The target is an alpha/beta hydrolase from Burkholderiaceae, possibly one domain of the full protein.

Target sequence: MSADVLTLGERRVLVCPRHAIALASEADAVTLIGDAWSHEASWVAAPVEAVHPDFFRLETRVLGGIVQKFANYGIGLAIVGDIDGWLARSQALRAFVHESRRGGTVRFVANLDALAAGA

The starting design, a 90-residue minibinder: SLEDKIEHMKIAIVRVKEMMVKTKKQIAELKDAVKNNKAGTNFPQVGGSFTQDELKKLLATRIEMFKDEKVILAKYEAKLAALKAELAAQ

In silico complex, binder last:
Amino acid sequence: MSADVLTLGERRVLVCPRHAIALASEADAVTLIGDAWSHEASWVAAPVEAVHPDFFRLETRVLGGIVQKFANYGIGLAIVGDIDGWLARSQALRAFVHESRRGGTVRFVANLDALAAGA
Amino acid sequence: SLEDKIEHMKIAIVRVKEMMVKTKKQIAELKDAVKNNKAGTNFPQVGGSFTQDELKKLLATRIEMFKDEKVILAKYEAKLAALKAELAAQ
Repeated sequence: MSADVLTLGERRVLVCPRHAIALASEADAVTLIGDAWSHEASWVAAPVEAVHPDFFRLETRVLGGIVQKFANYGIGLAIVGDIDGWLARSQALRAFVHESRRGGTVRFVANLDALAAGA
Repeated sequence: SLEDKIEHMKIAIVRVKEMMVKTKKQIAELKDAVKNNKAGTNFPQVGGSFTQDELKKLLATRIEMFKDEKVILAKYEAKLAALKAELAAQ
């Protein structure tokens, strides 16, 4: 299994494959950050399918720990795809996603093209 | 090719080593600041000025980052060694 590196606007983005969970823990975040460095990427894009469900359950603190790792290294994290099911179930997640639109380390976008637009 | 993969890993190793040097300087600065109550002064390695509580949190974070960077470096060096062994076996 290998990630692809794409250029979206002026950004180099490491894109996780959809067919396996790539992001479930802080250890996974460290691995992805290292992979991004090795490919000269400043962003990691993780399709929703590649993200463990605990990420979206804020009480697990998985999201917070992962986002903090990316922030520590100045690597952006984009969650790509439809999360409406999770948003419907969690007011805390809705608030987090709303605040993430003001900028910062993590972005929630419908597709990769939206990431290029938000340069 | 194995040669391209080897070159890629060499570049990655240089980059993680550069980050470790930066992180280590930040740790040294923060340790001094926490020990000597230097809240509110400017910290050029970390960038900015901070309360005592913020300095303690930054120090903890930088120590964790250094541990992470050591893990990444070890993985990269093992991968490079494996690639070189594979090339030599051709």

The site on the target is mostly helical, comprising Val30, Thr31, Gly34, Trp37, Ser38, Lys69, Asn72 and Tyr73, with Glu40 on a loop. None of these binders has been made or assayed; all structures and outcomes are computed. Each round applies one or more swaps to the working design, the best so far, and is judged against it.

## Round 1: H8N, R15K, E69Q

Binder His8 hydrogen-bonds to target Ser38 and touches His39, binder Arg15 forms a salt bridge with target Glu40, and binder Glu69 lies against target Trp37 and Tyr73. Do H8N, R15K and E69Q make this binder stickier?

Result: No, it is predicted to be less sticky, and the start remains the working design. The variant cannot be placed reliably on the target. The swaps look conservative, but each changes reach, charge or hydrogen-bond geometry, and any could be responsible.

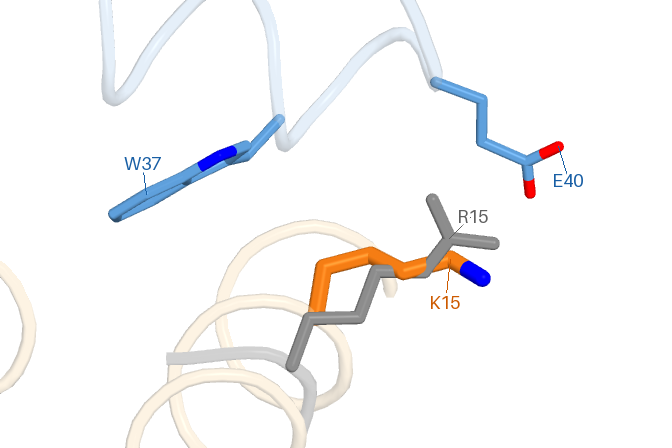
R15K near target Trp37 and Glu40, with the old side chain gray, the new one orange and target residues blue. Each close-up shows one of several predicted models, with close polar atoms joined by dashes; the discussion ignores those that don't recur across predictions.

## Round 2: E64Q

Binder Glu64 pairs with target Lys69 but also sits near the target's negative Glu26. What would you expect from E64Q?

Result: Expect weaker binding, so the swap is dropped. No dependable bound structure emerges. Glutamine keeps the size and removes the charge, suggesting that attraction to Lys69 outweighs repulsion from Glu26.

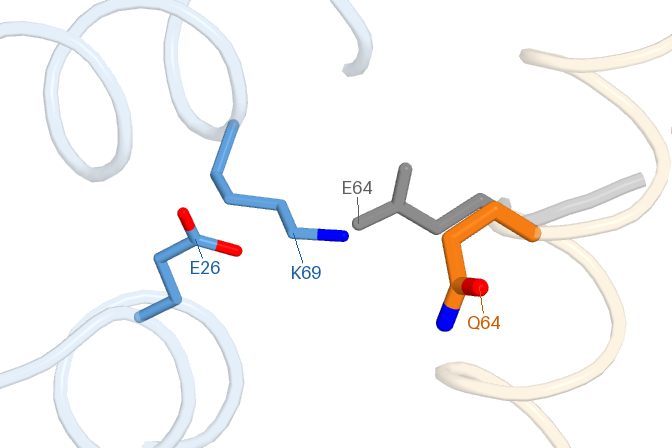
E64Q with target Glu26 and Lys69.

## Round 3: E64Q, D68W, I72V

Like Glu64, binder Asp68 forms a salt bridge with target Lys69; it also touches Val30. Binder Ile72 rests on target Val30, Gly34 and Trp37. Which way does binding move with E64Q, D68W and I72V?

Result: Downward: predicted binding deteriorates, and the working design stands. The new contacts are uncertain. Removing the acids beside Lys69 and shortening a hydrophobic side chain are both plausible costs.

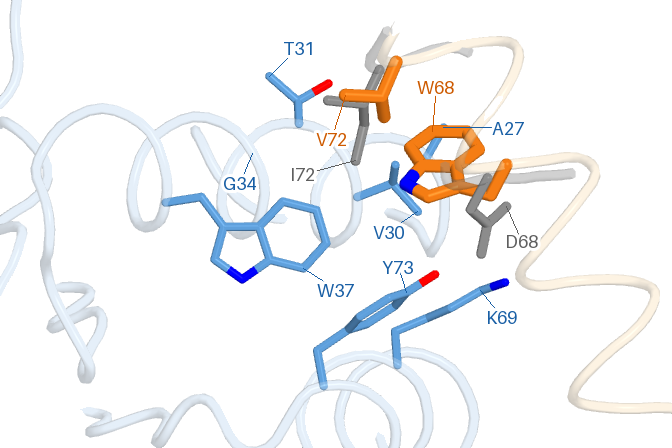
D68W and I72V overlaid on the earlier design's pose, near target Val30, Gly34, Trp37 and Lys69.

## Round 4: V16L

Binder Val16, on the first helix, touches target Trp37. Does V16L make the binder stickier?

Result: Yes, stickier by prediction, and V16L enters the working design. Leu16 still meets Trp37, and its longer side chain may fit the ring better here. Elsewhere, binder Asp68 gains a hydrogen bond to target Tyr73, and binder Tyr76 now touches target Ser38 and bonds to its backbone. Binder His8 and Arg15 lose their packing against target His39 and Glu40, respectively, suggesting a small shift across the interface.

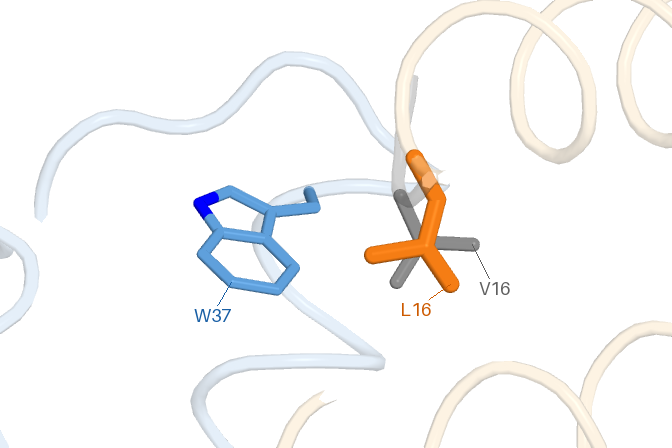
V16L beside target Trp37.

## Round 5: R15Q, E69Q, Y76W

Binder Arg15 pairs with target Glu40, and binder Glu69 touches target Tyr73. Binder Tyr76 lies on target Gly34 and Ser38, hydrogen-bonding to their backbone. What would you expect from R15Q, E69Q and Y76W?

Result: Expect much weaker binding; nothing is kept. The variant has no clear placement. Tryptophan lacks tyrosine's hydroxyl and glutamine cannot form a salt bridge, so several losses may add up.

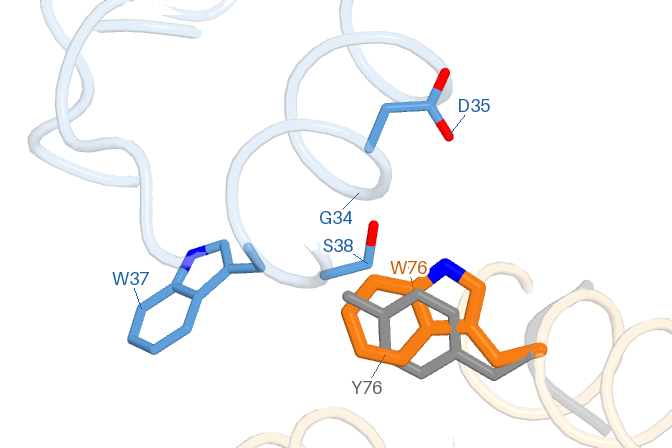
Y76W with target Gly34, Asp35, Trp37 and Ser38.

## Round 6: A12Q, T61N

Binder Ala12 sits against target Ser38, while binder Thr61 only grazes target Asn72. For A12Q with T61N, indicate the direction of any change in binding.

Result: Downward: computed binding weakens, and both swaps are discarded. The bound arrangement is unresolved. Glutamine may crowd a space suited to alanine, though T61N could also contribute.

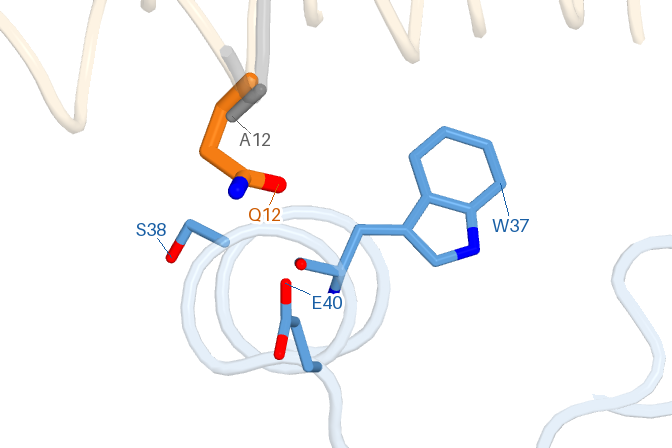
A12Q with target Trp37, Ser38 and Glu40.

## Round 7: E64D, K67P, A85E

On the binder's second helix, Glu64 pairs with target Lys69, whereas binder Lys67 and Ala85 make no lasting contact. Do E64D, K67P and A85E make the binder stickier?

Result: No, it is modelled as far less sticky, and the working design stays. No trustworthy complex is found. Proline is a natural suspect because it disrupts backbone hydrogen bonding within a helix, but its effect is not isolated.

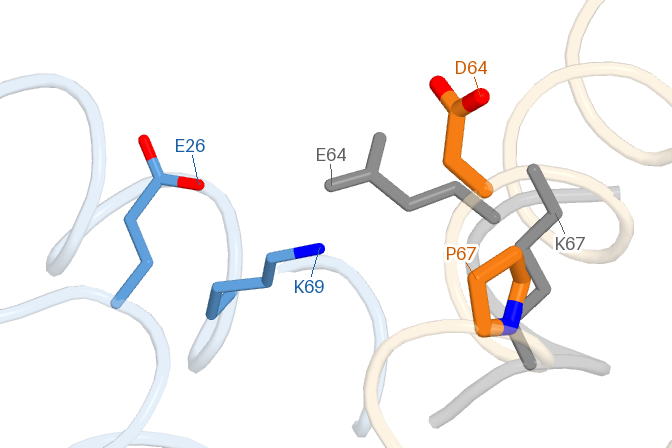
E64D and K67P with target Glu26 and Lys69.

## Round 8: M19R

Binder Met19, on the first helix, leans on target Trp37. What would you expect if M19R were applied?

Result: Expect far weaker binding, so Met19 stays. Where the arginine would sit is unclear, and contacts cannot explain the loss. A charge in place of a nonpolar side chain appears poorly tolerated in this particular sequence.

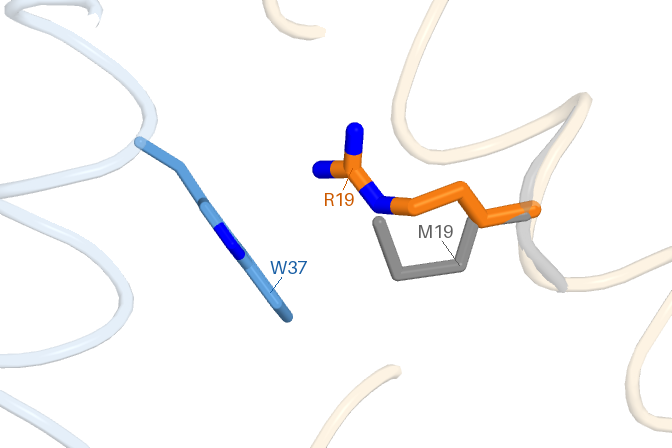
M19R overlaid on the earlier design's pose, beside target Trp37.

## Round 9: M19I, D68Y, I72S

Binder Met19 touches target Trp37, binder Asp68 engages target Val30, Lys69 and Tyr73, and binder Ile72 covers target Val30, Gly34 and Trp37. Which way does binding move with M19I, D68Y and I72S?

Result: Sharply downward in the prediction, and all are dropped. The variant lacks a credible fit. Tyrosine removes a charge and serine gives up hydrophobic surface, either of which could undermine the second helix's grip.

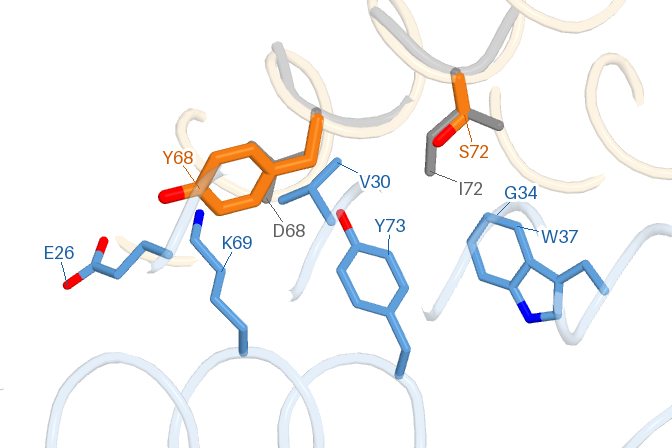
D68Y and I72S overlaid on the earlier design's pose, near target Val30, Trp37, Lys69 and Tyr73.

## Round 10: R15V, E64Y, I72F

Binder Arg15 and Glu64 pair with target Glu40 and Lys69, respectively, and binder Ile72 lies over target Val30, Gly34 and Trp37. Do R15V, E64Y and I72F make the binder stickier?

Result: No, much less sticky as computed; none carries forward. The new contacts cannot be assigned. The salt bridges at the swapped positions become impossible, and phenylalanine may be too bulky for isoleucine's place.

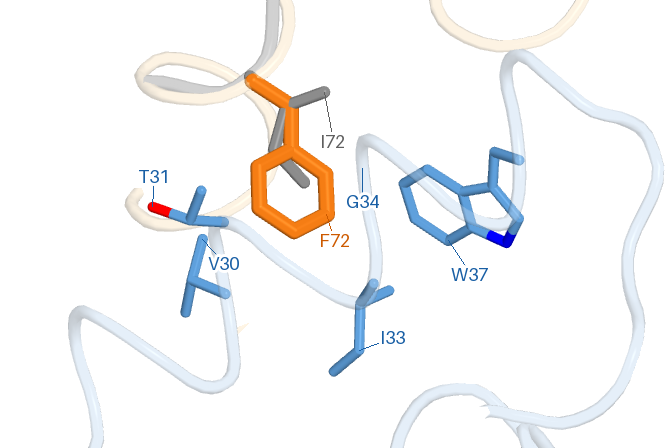
I72F overlaid on the earlier design's pose, near target Val30, Gly34 and Trp37.

## Round 11: R15I

Binder Arg15 forms its salt bridge with Glu40 on the target's loop. What would you expect from R15I alone?

Result: Expect much weaker binding, so Arg15 remains. Although the variant's position is uncertain, the loss belongs to this swap. A short, branched, nonpolar side chain probably suits the acidic loop less than a long, positive one.

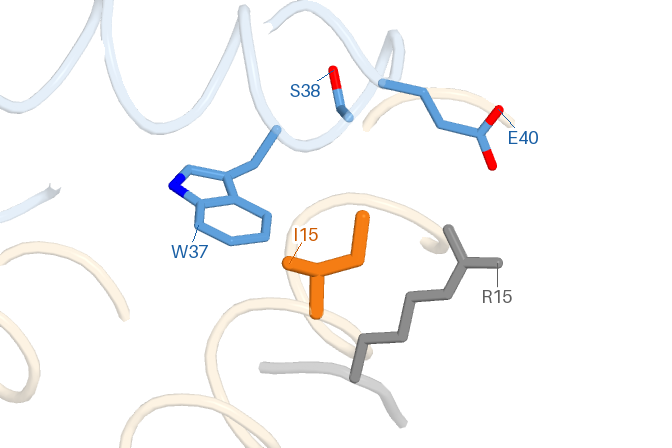
R15I with target Trp37, Ser38 and Glu40.

## Round 12: R15E, M65R, D68G

Binder Met65 nestles against target Asn72 and Tyr73, its backbone hydrogen-bonding to the latter. Binder Arg15 and Asp68 pair with target Glu40 and Lys69, respectively. Indicate the direction of change for R15E, M65R and D68G.

Result: Downward: predicted binding deteriorates greatly, and the working design is unchanged. No convincing binding mode appears. Glu15 could repel target Glu40, Arg65 could repel target Lys69, and glycine removes an acid while perhaps loosening the helix.

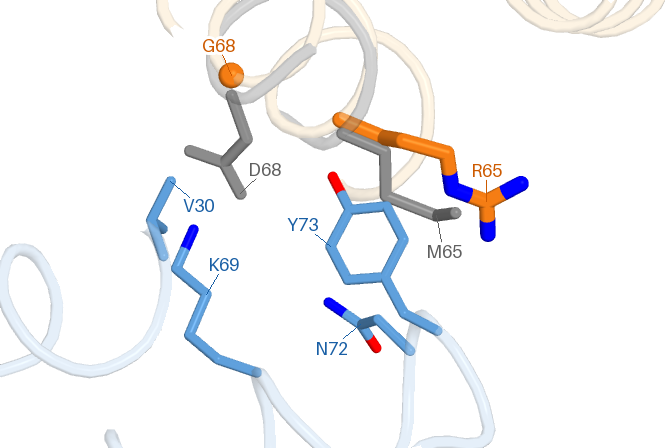
M65R and D68G overlaid on the earlier design's pose, near target Val30, Lys69, Asn72 and Tyr73.

## Round 13: K75R

Binder Lys75, on the second helix, hydrogen-bonds to target Thr31. Does K75R make the binder stickier?

Result: Yes, it is predicted to be stickier, and K75R joins the working design. Arg75 keeps the hydrogen bond and also presses against Thr31. Its broad guanidinium group probably adds contact surface while preserving the charge.

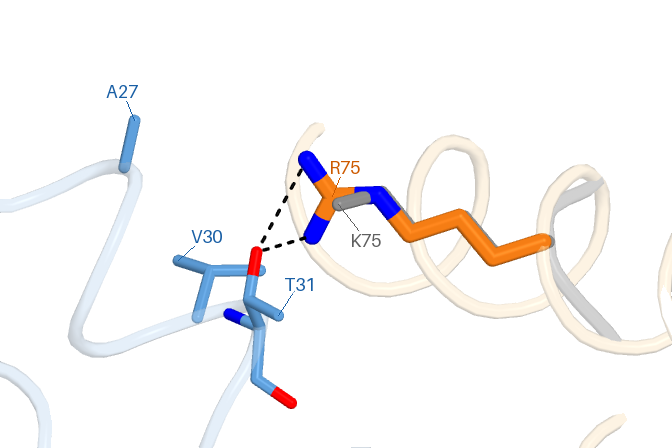
K75R with target Ala27, Val30 and Thr31.

## Round 14: D68N

Binder Asp68 touches target Val30, pairs with Lys69 and hydrogen-bonds to Tyr73. What would you expect from D68N?

Result: Expect far weaker binding; Asp68 is retained. The variant has no well-defined place on the target. Asparagine is similar in size and can still hydrogen-bond, so the negative charge is probably what matters.

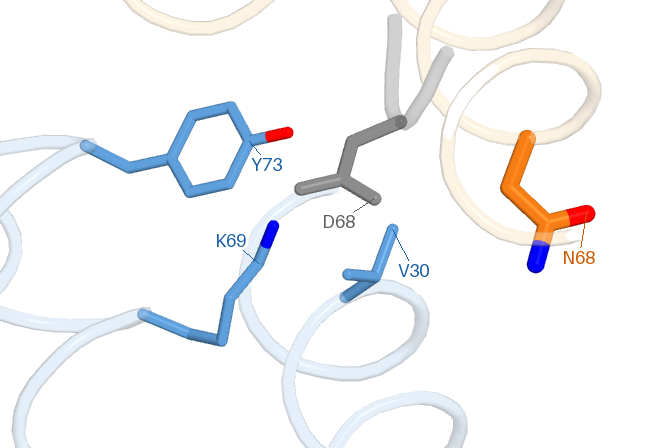
D68N with target Val30, Lys69 and Tyr73.

## Round 15: M19R, E29I

Binder Met19 contacts target Trp37, while binder Glu29 has no consistent partner on the target. Which way does binding move with M19R and E29I?

Result: Upward: modelled binding improves, and both swaps are kept. Arg19 lies against Trp37, as arginine often does with aromatic rings, and Ile29 makes no lasting target contact. M19R alone fares badly in round 8, so its effect seems to depend on E29I, the intervening K75R, or both. The contacts do not explain the reversal.

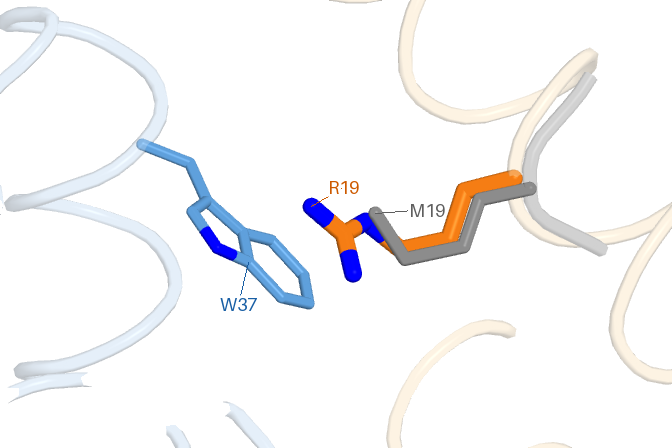
M19R beside target Trp37.

## Round 16: I11K, L16V, E64D

Binder Ile11 has no regular target contact, binder Leu16 touches target Trp37, and binder Glu64 pairs with target Lys69. Do I11K, L16V and E64D make the binder stickier?

Result: Yes, stickier as computed, and all three carry forward. Val16 still touches Trp37, Asp64 keeps the salt bridge, and Lys11 finds no steady partner. Binder Arg15 trades its salt bridge with target Glu40 for packing. These contacts do not account for the gain, and no swap can be credited alone. Still, leucine is evidently not required at position 16, and the tolerance of Asp64 strengthens the suspicion of proline in round 7.

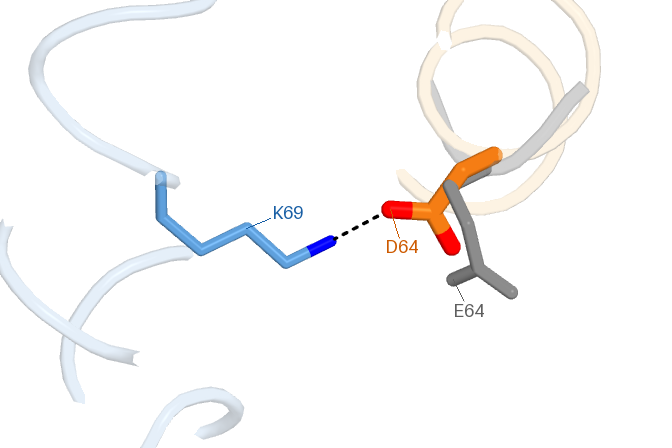
E64D beside target Lys69.

## Round 17: V16L, R19N

Binder Val16 and Arg19 both rest against target Trp37. What would you expect from V16L with R19N?

Result: Expect much weaker binding; neither is kept. Leu16 maintains contact with Trp37, but Asn19 hardly reaches it, and binder Arg75 loses its packing against target Thr31. Since V16L helps in round 4, the short asparagine is the likelier cause, though the swaps are not separated here.

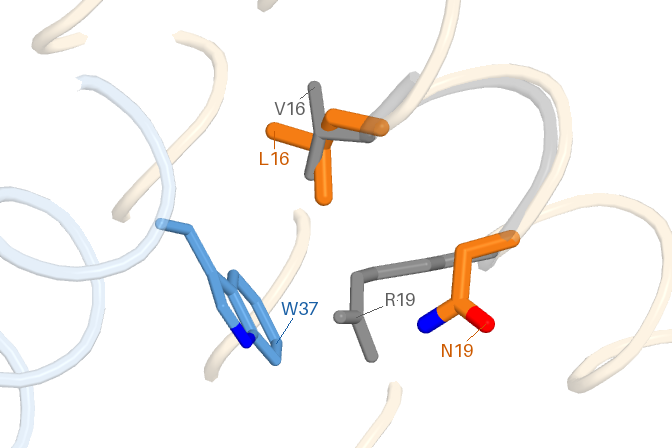
V16L and R19N beside target Trp37.

## What the target wants

The best design comes from round 16 and is predicted to bind far better than the start. It carries I11K, M19R, E29I, E64D and K75R.

Final sequence: SLEDKIEHMKKAIVRVKERMVKTKKQIAILKDAVKNNKAGTNFPQVGGSFTQDELKKLLATRIDMFKDEKVILARYEAKLAALKAELAAQ

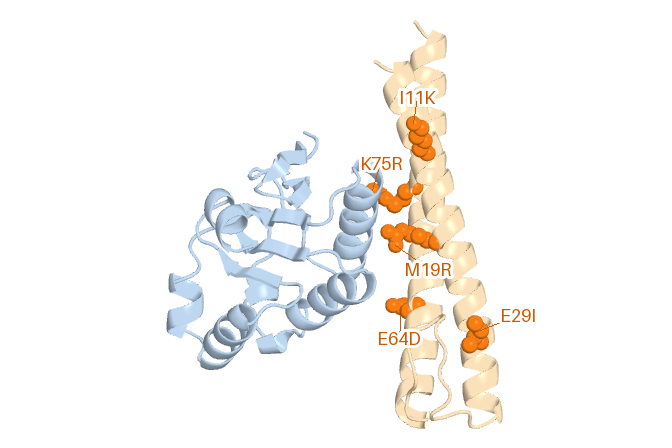
The final complex, with the target pale blue, the binder pale orange and side chains that differ from the start as orange spheres.

On the binder's second helix, the predictions favor acids facing target Lys69: aspartate at 68, and aspartate or glutamate at 64. They also prefer arginine to lysine at 75, against target Thr31. Binder Met65 on target Asn72 and Tyr73, binder Glu69 and hydrophobic Ile72 by target Trp37, and binder Tyr76 along the target's backbone complete this face, although their replacements appear only in combinations.

On the first helix, the predictions favor alanine at 12 beside target Ser38, also judged only in combination, and arginine at 15 beside target Glu40. Target Trp37 is best met by valine or leucine at 16 and a long side chain at 19, methionine or arginine depending on the rest of the sequence. The predictions argue against neutralizing the acids at 64 and 68 or making position 15 nonpolar and, less directly, against shortening residue 19 or putting proline inside the second helix.